Designing a nanobody against a Nocardia Roadblock/LAMTOR2 protein

Our target was a Roadblock/LAMTOR2 domain-containing protein from Nocardia, possibly just one domain of it: MVAWRETASDLAQSDLDGLLDEALTVAEQRLTEHGQLVPFGLVVDRKGTTQLITAEAAGATQSLALGTAAIGAMRSRIRAAALVVDVRLPDTGGDGVEVFLEHAEGIALTVLEPYRLEGENLSVSPLEASTAQRRIWR

Our starting nanobody, numbered sequentially along the chain, was: QVQLQESGGGLVQAGGSLRLSCAASGNISSIHFRGWYRQAPGKEREFVAGIRGDITSYADSVKGRFTISRDNAKNTVYLQMNSLKPEDTAVYYCAAYLFFGSDAYWGQGTQVTVSS

Here is the predicted structure of the unmutated complex.
Amino acid sequence: MVAWRETASDLAQSDLDGLLDEALTVAEQRLTEHGQLVPFGLVVDRKGTTQLITAEAAGATQSLALGTAAIGAMRSRIRAAALVVDVRLPDTGGDGVEVFLEHAEGIALTVLEPYRLEGENLSVSPLEASTAQRRIWR
Amino acid sequence: QVQLQESGGGLVQAGGSLRLSCAASGNISSIHFRGWYRQAPGKEREFVAGIRGDITSYADSVKGRFTISRDNAKNTVYLQMNSLKPEDTAVYYCAAYLFFGSDAYWGQGTQVTVSS
Repeated sequence: MVAWRETASDLAQSDLDGLLDEALTVAEQRLTEHGQLVPFGLVVDRKGTTQLITAEAAGATQSLALGTAAIGAMRSRIRAAALVVDVRLPDTGGDGVEVFLEHAEGIALTVLEPYRLEGENLSVSPLEASTAQRRIWR
Repeated sequence: QVQLQESGGGLVQAGGSLRLSCAASGNISSIHFRGWYRQAPGKEREFVAGIRGDITSYADSVKGRFTISRDNAKNTVYLQMNSLKPEDTAVYYCAAYLFFGSDAYWGQGTQVTVSS
């Protein structure tokens, strides 16, 4: 859904584009180097600097909860955040990189990058984006 | 907005080669994924090849014969098509997908005809 771009500030659009690109780049590197994607977060501080946040727990649901809590504790010092997990796609039997993104201006999005990994050979498909519920800036 | 301009199509004998080009202009920084799709008469448009950064993806029917590449200085992606077959005959479309967009931007298409 692209409606959020019509009302979002230039800064928010730039922050979210850059954050998504960085999240996918890190995820793709981990998949090609390690064959798996351990959950992680990224934040953009008030100066515009991106920082990696460790969000590893026993499973994807717990990792997302841990990451959300950790990022929430930083909310006054950051202006955008992402949480990244590996997901199974039951409709196709394939896999995807799922990125939740939120901006302090009140924008929340979920993005899916379908992928196939055959050995070290990664291929990806175009992103599928949708709106999401806010988790950090409520 | 993103504008895409294809070039390089034409008529070629089976076994021959062609290189398609797709130059992009406009809001280039929002593009996450660029690719080539094709549509033969009476068939649905199908994926051929795509590129994101250094990650390339190919339809099974073209693996080993087609190569996608990019030149970021020219904002252009290329499709090198080798060992062409009559079944590769189609209109080839360049597509660009934005990071958060659900729909692609499309070029106008370029005809590739492979004669036996």

All the structures, and every verdict on whether binding rose, fell or held, came from computation, not measurement.

The first candidate was G101->E in the nanobody's CDR3, where glycine had only brushed target V2 and L127. The change was expected to help. The glutamate itself only grazed target M1 and L127, but the backbone of binder F99 gained a hydrogen bond to target R5, so the benefit may have been indirect. This became the parent sequence.

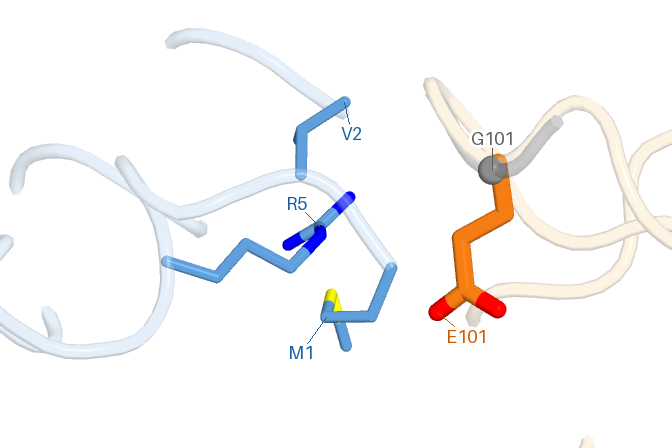
G101->E near target M1, V2 and R5, with the old side chain gray, the new one orange and target residues blue. These views use one predicted model apiece and draw its polar contacts as dashes; the description keeps to bonds found in a majority of the models.

Next came R52->Q in CDR2. The arginine had formed salt bridges with target D21, E28 and E113, hydrogen-bonded to T25 and the D21 backbone, and rested against L24. The change was expected to hurt badly, and no reliable bound structure emerged. A shorter, neutral side chain presumably could not satisfy that acidic cluster.

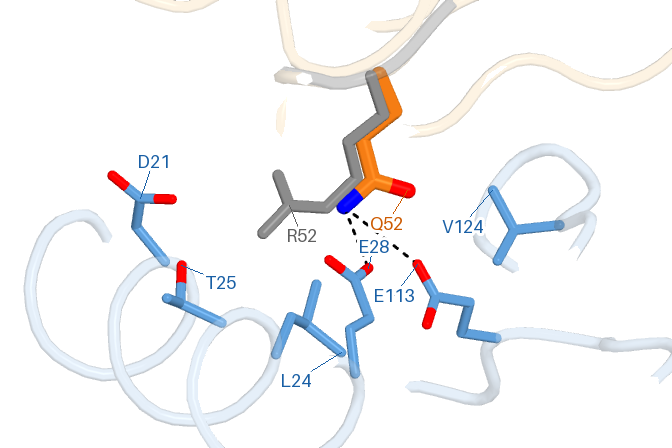
R52->Q with target D21, L24, T25, E28, E113 and V124.

F99->Y and F100->T came together in CDR3. F99 had lain against target D17, L20 and D21, and F100 among W4, L16, L20, L101, L109, V111 and A129. We expected the pair to hurt. Y99 hydrogen-bonded to target D21, but T100 merely grazed R5. Emptying a hydrophobic pocket was the likely cost, though the changes were not tested separately.

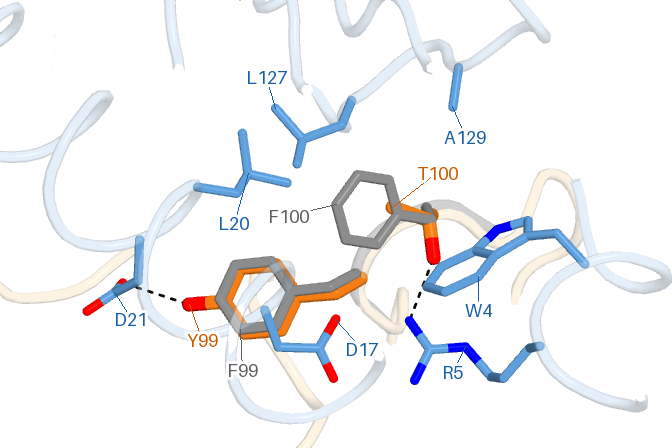
F99->Y and F100->T with target W4, R5, D17, L20, D21, L127 and A129.

With T56->F, we turned to a CDR2 threonine at the fringe of target L122 and S123. The expected effect was about neutral, so the parent sequence stayed. The ring hardly reached L122, and a new salt bridge from binder framework K63 to target E118 brought no evident benefit.

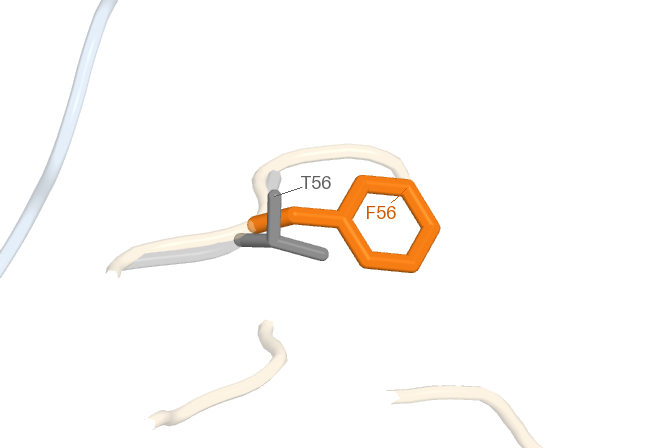
T56->F, with no target residue close enough to be drawn.

H32->F in CDR1 was paired with F99->W. The histidine had sat against target P126 and L127, and the phenylalanine against D17, L20 and D21. Together they were expected to hurt severely. The complex could not be modelled with confidence; the larger ring at 99 or the loss of a polar ring at 32 might have been responsible.

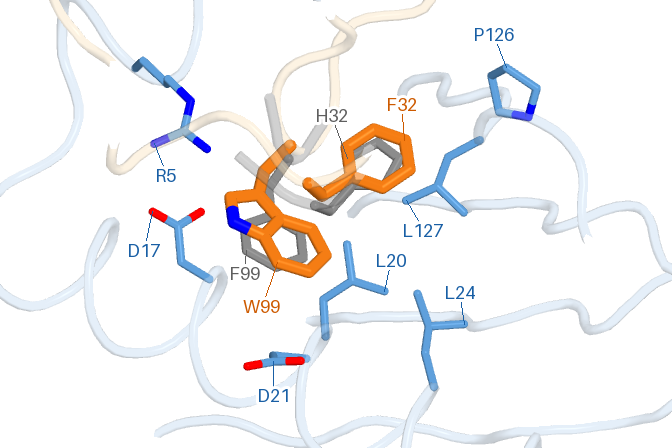
H32->F and F99->W with target R5, D17, L20, D21, L24, P126 and L127.

The next candidate combined F33->I in CDR1 with S102->R in CDR3. F33 had covered target V124, S125 and P126, while S102 had lightly touched L127, E128 and A129. This was expected to hurt a great deal, and it too gave no dependable structure. Perhaps branched isoleucine could not replace a flat ring, or arginine was too bulky.

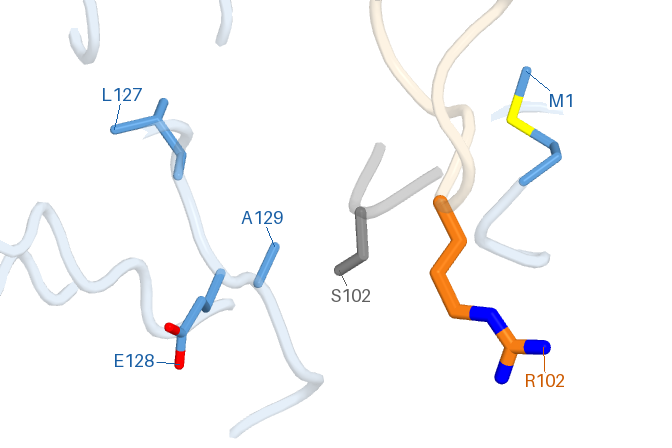
S102->R, laid onto the earlier design's pose, with target M1, L127, E128 and A129.

F33->L then came with E101->R, replacing the ring over target V124 to P126 and the glutamate near M1 and L127. The combination was expected to hurt. Leucine kept target S125 and P126 but lost V124, and arginine made only glancing contact. Binder S57 lost its hydrogen bond to the target V124 backbone, and binder F99 its bond to R5. Either change could have loosened the fit.

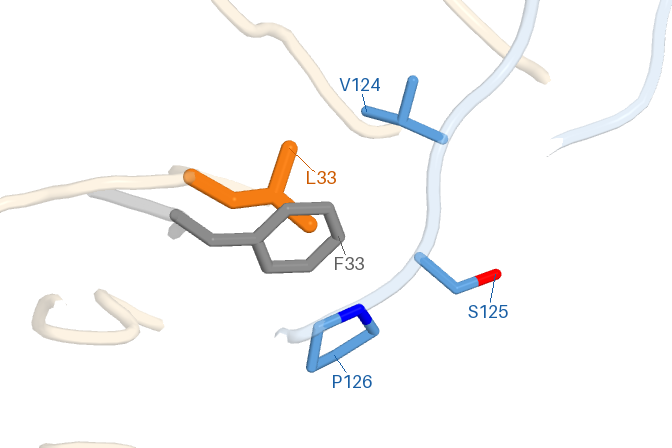
F33->L with target V124, S125 and P126.

R52->K and F99->H replaced the arginine in the target's acidic cluster and the ring over its D17, L20 and D21. Again, we expected the changes to hurt. H99 hydrogen-bonded to target D17 and D21, while K52 kept the salt bridges to E28 and E113 but lost D21 and T25. Charge alone was probably no substitute for arginine's broad, forked tip, although the histidine may have shared the blame.

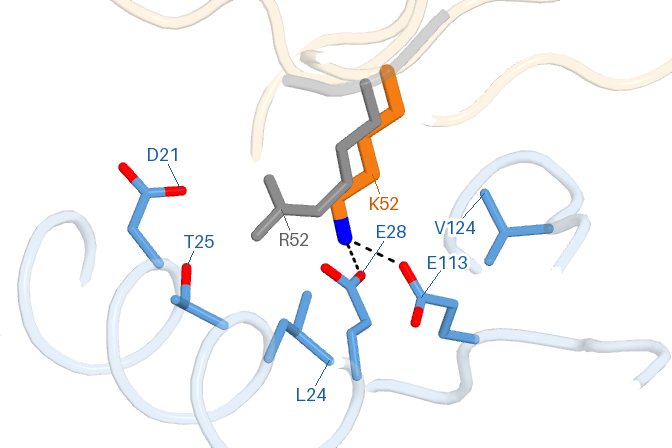
R52->K with target D21, L24, T25, E28, E113 and V124.

We then came to F33->Y, on target V124 to P126, together with G53->K, at a CDR2 position with no lasting contact. These were expected to help. Tyrosine preserved the ring's packing and added a hydrogen bond to the target V124 backbone, while lysine formed a salt bridge with D21. Each plausibly contributed by adding a polar contact without sacrificing an old one. Both joined the parent sequence.

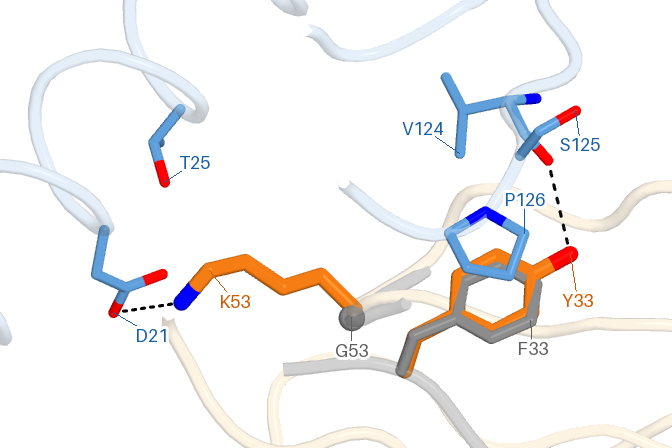
F33->Y and G53->K with target D21, T25, V124, S125 and P126.

R52->H with K53->Y altered both CDR2 residues that paired with target D21, the arginine also reaching E28 and E113. The swap was expected to hurt. H52 hydrogen-bonded to target E28 and E113, and Y53 to D21, but the salt bridges at both positions were gone. This acidic surface apparently preferred charged partners to merely polar ones.

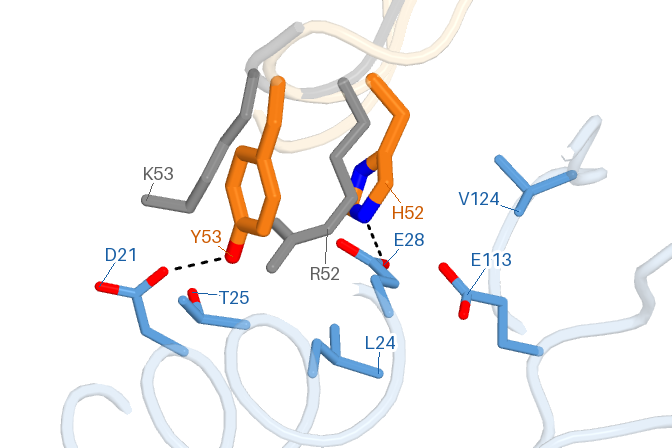
R52->H and K53->Y with target D21, L24, T25, E28, E113 and V124.

Another candidate carried I55->H and F100->W. In CDR2, I55 had nestled against target E28 and L122 to V124; F100 had filled the hydrophobic pocket. Our expectation was that this would hurt. Tryptophan stayed in the pocket and hydrogen-bonded to target D17, but histidine lost S123 and V124, and binder R52 lost its hydrogen bonds to T25 and the D21 backbone. Either replacement may have nudged CDR2 out of place.

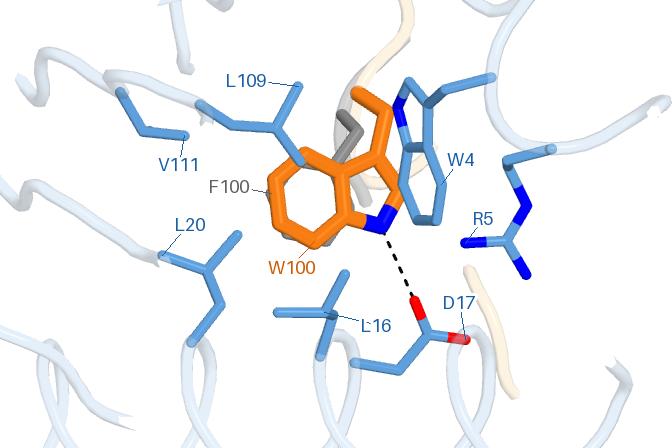
F100->W with target W4, R5, L16, D17, L20, L109 and V111.

Y97->L changed a single CDR3 residue that had leaned on target P126. It was expected to hurt substantially. Leucine still touched P126, so the contacts did not explain the loss. An aromatic ring may have stacked better on the proline, or supported the shape of the binder's loop.

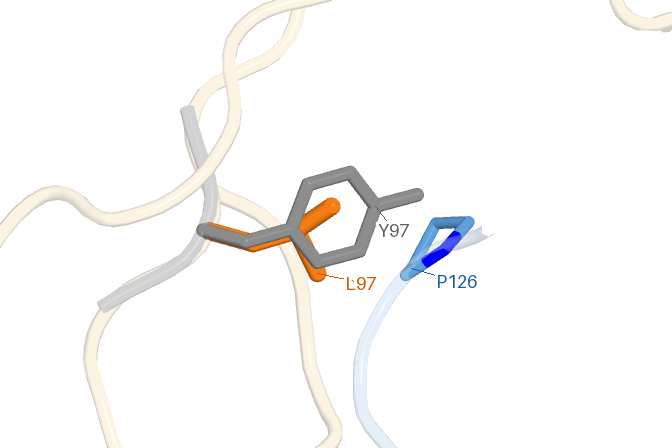
Y97->L with target P126.

F99->L and S102->L replaced the ring on target D17, L20 and D21 and the serine bordering L127 to A129. This pair was expected to hurt. L99 no longer reached target D21, L102 scarcely met A129, and binder R52 lost its hydrogen bonds to T25 and the D21 backbone. The leucines seemed to give up contact while offering little in return.

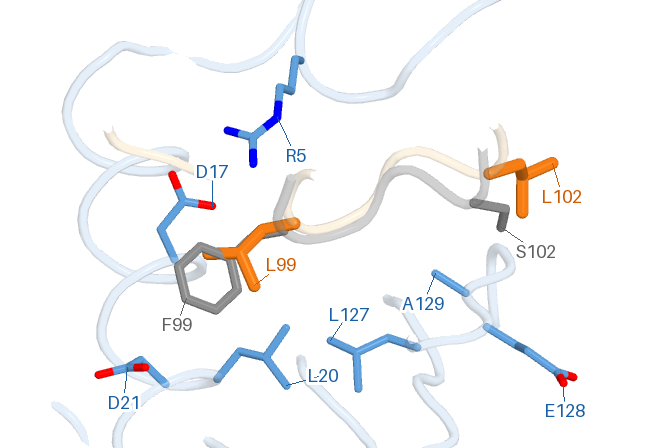
F99->L and S102->L with target R5, D17, L20, D21, L127, E128 and A129.

S30->R in CDR1 and S102->N replaced two lightly engaged serines, one near target D17 and the other near L127 to A129. We expected them to help. R30 formed a salt bridge with target D17, hydrogen-bonded to Q13 and lay against R5, despite their like charges. N102 settled against target A129 and hydrogen-bonded to its backbone. Either or both probably extended the interface usefully, and both entered the parent sequence.

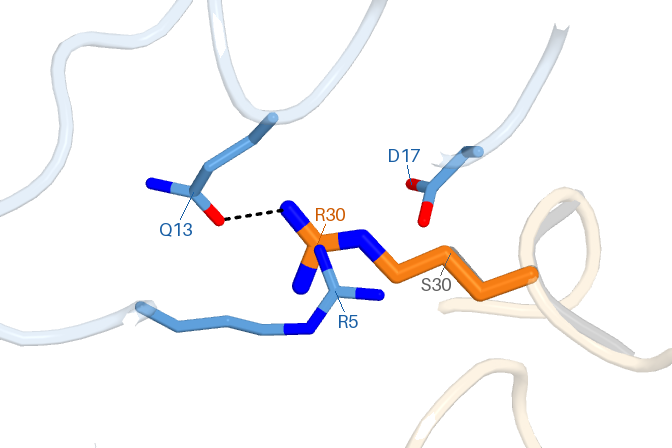
S30->R with target R5, Q13 and D17.

Y97->F removed the hydroxyl from the ring on target P126. It was expected to make little difference, and the parent sequence kept its tyrosine. Phenylalanine held the same contact, although binder I55 slipped off target S123. Set beside the leucine result, this suggested that the ring mattered and the hydroxyl did not.

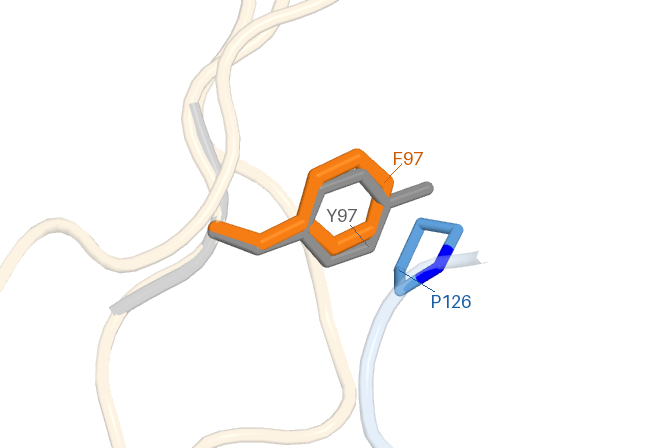
Y97->F with target P126.

The best design overall carried S30->R, F33->Y, G53->K, G101->E and S102->N. Its interface was modelled with confidence, and together the changes were expected to help greatly relative to the start: QVQLQESGGGLVQAGGSLRLSCAASGNISRIHYRGWYRQAPGKEREFVAGIRKDITSYADSVKGRFTISRDNAKNTVYLQMNSLKPEDTAVYYCAAYLFFENDAYWGQGTQVTVSS

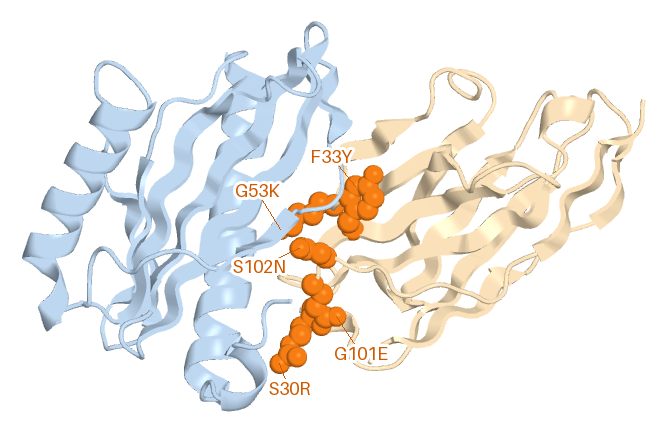
The final complex, with the target pale blue, the binder pale orange and the side chains that differ from the start as orange spheres.

So what did this target want? The predictions favored positive charge facing its acidic residues: binder R52 among D21, E28 and E113, K53 beside D21, and R30 at D17. They favored phenylalanine at binder 100, in the pocket lined by target W4, L16, L20, L101, L109 and V111, and at 99 alongside it. Along target L122 to L127, they favored tyrosine at binder 33 and tyrosine or phenylalanine at 97, with H32, I55 and S57 retained. At the edge, they favored glutamate at binder 101 and asparagine at 102, reaching the target's A129 backbone.

The predictions argued most directly against glutamine at binder 52 and leucine at 97. Every candidate that replaced R52, F99 or F100, or made position 33 aliphatic, was also expected to hurt, though most carried a second change. The favored approach was to keep the central arginine and aromatic rings, and add polar contacts around them.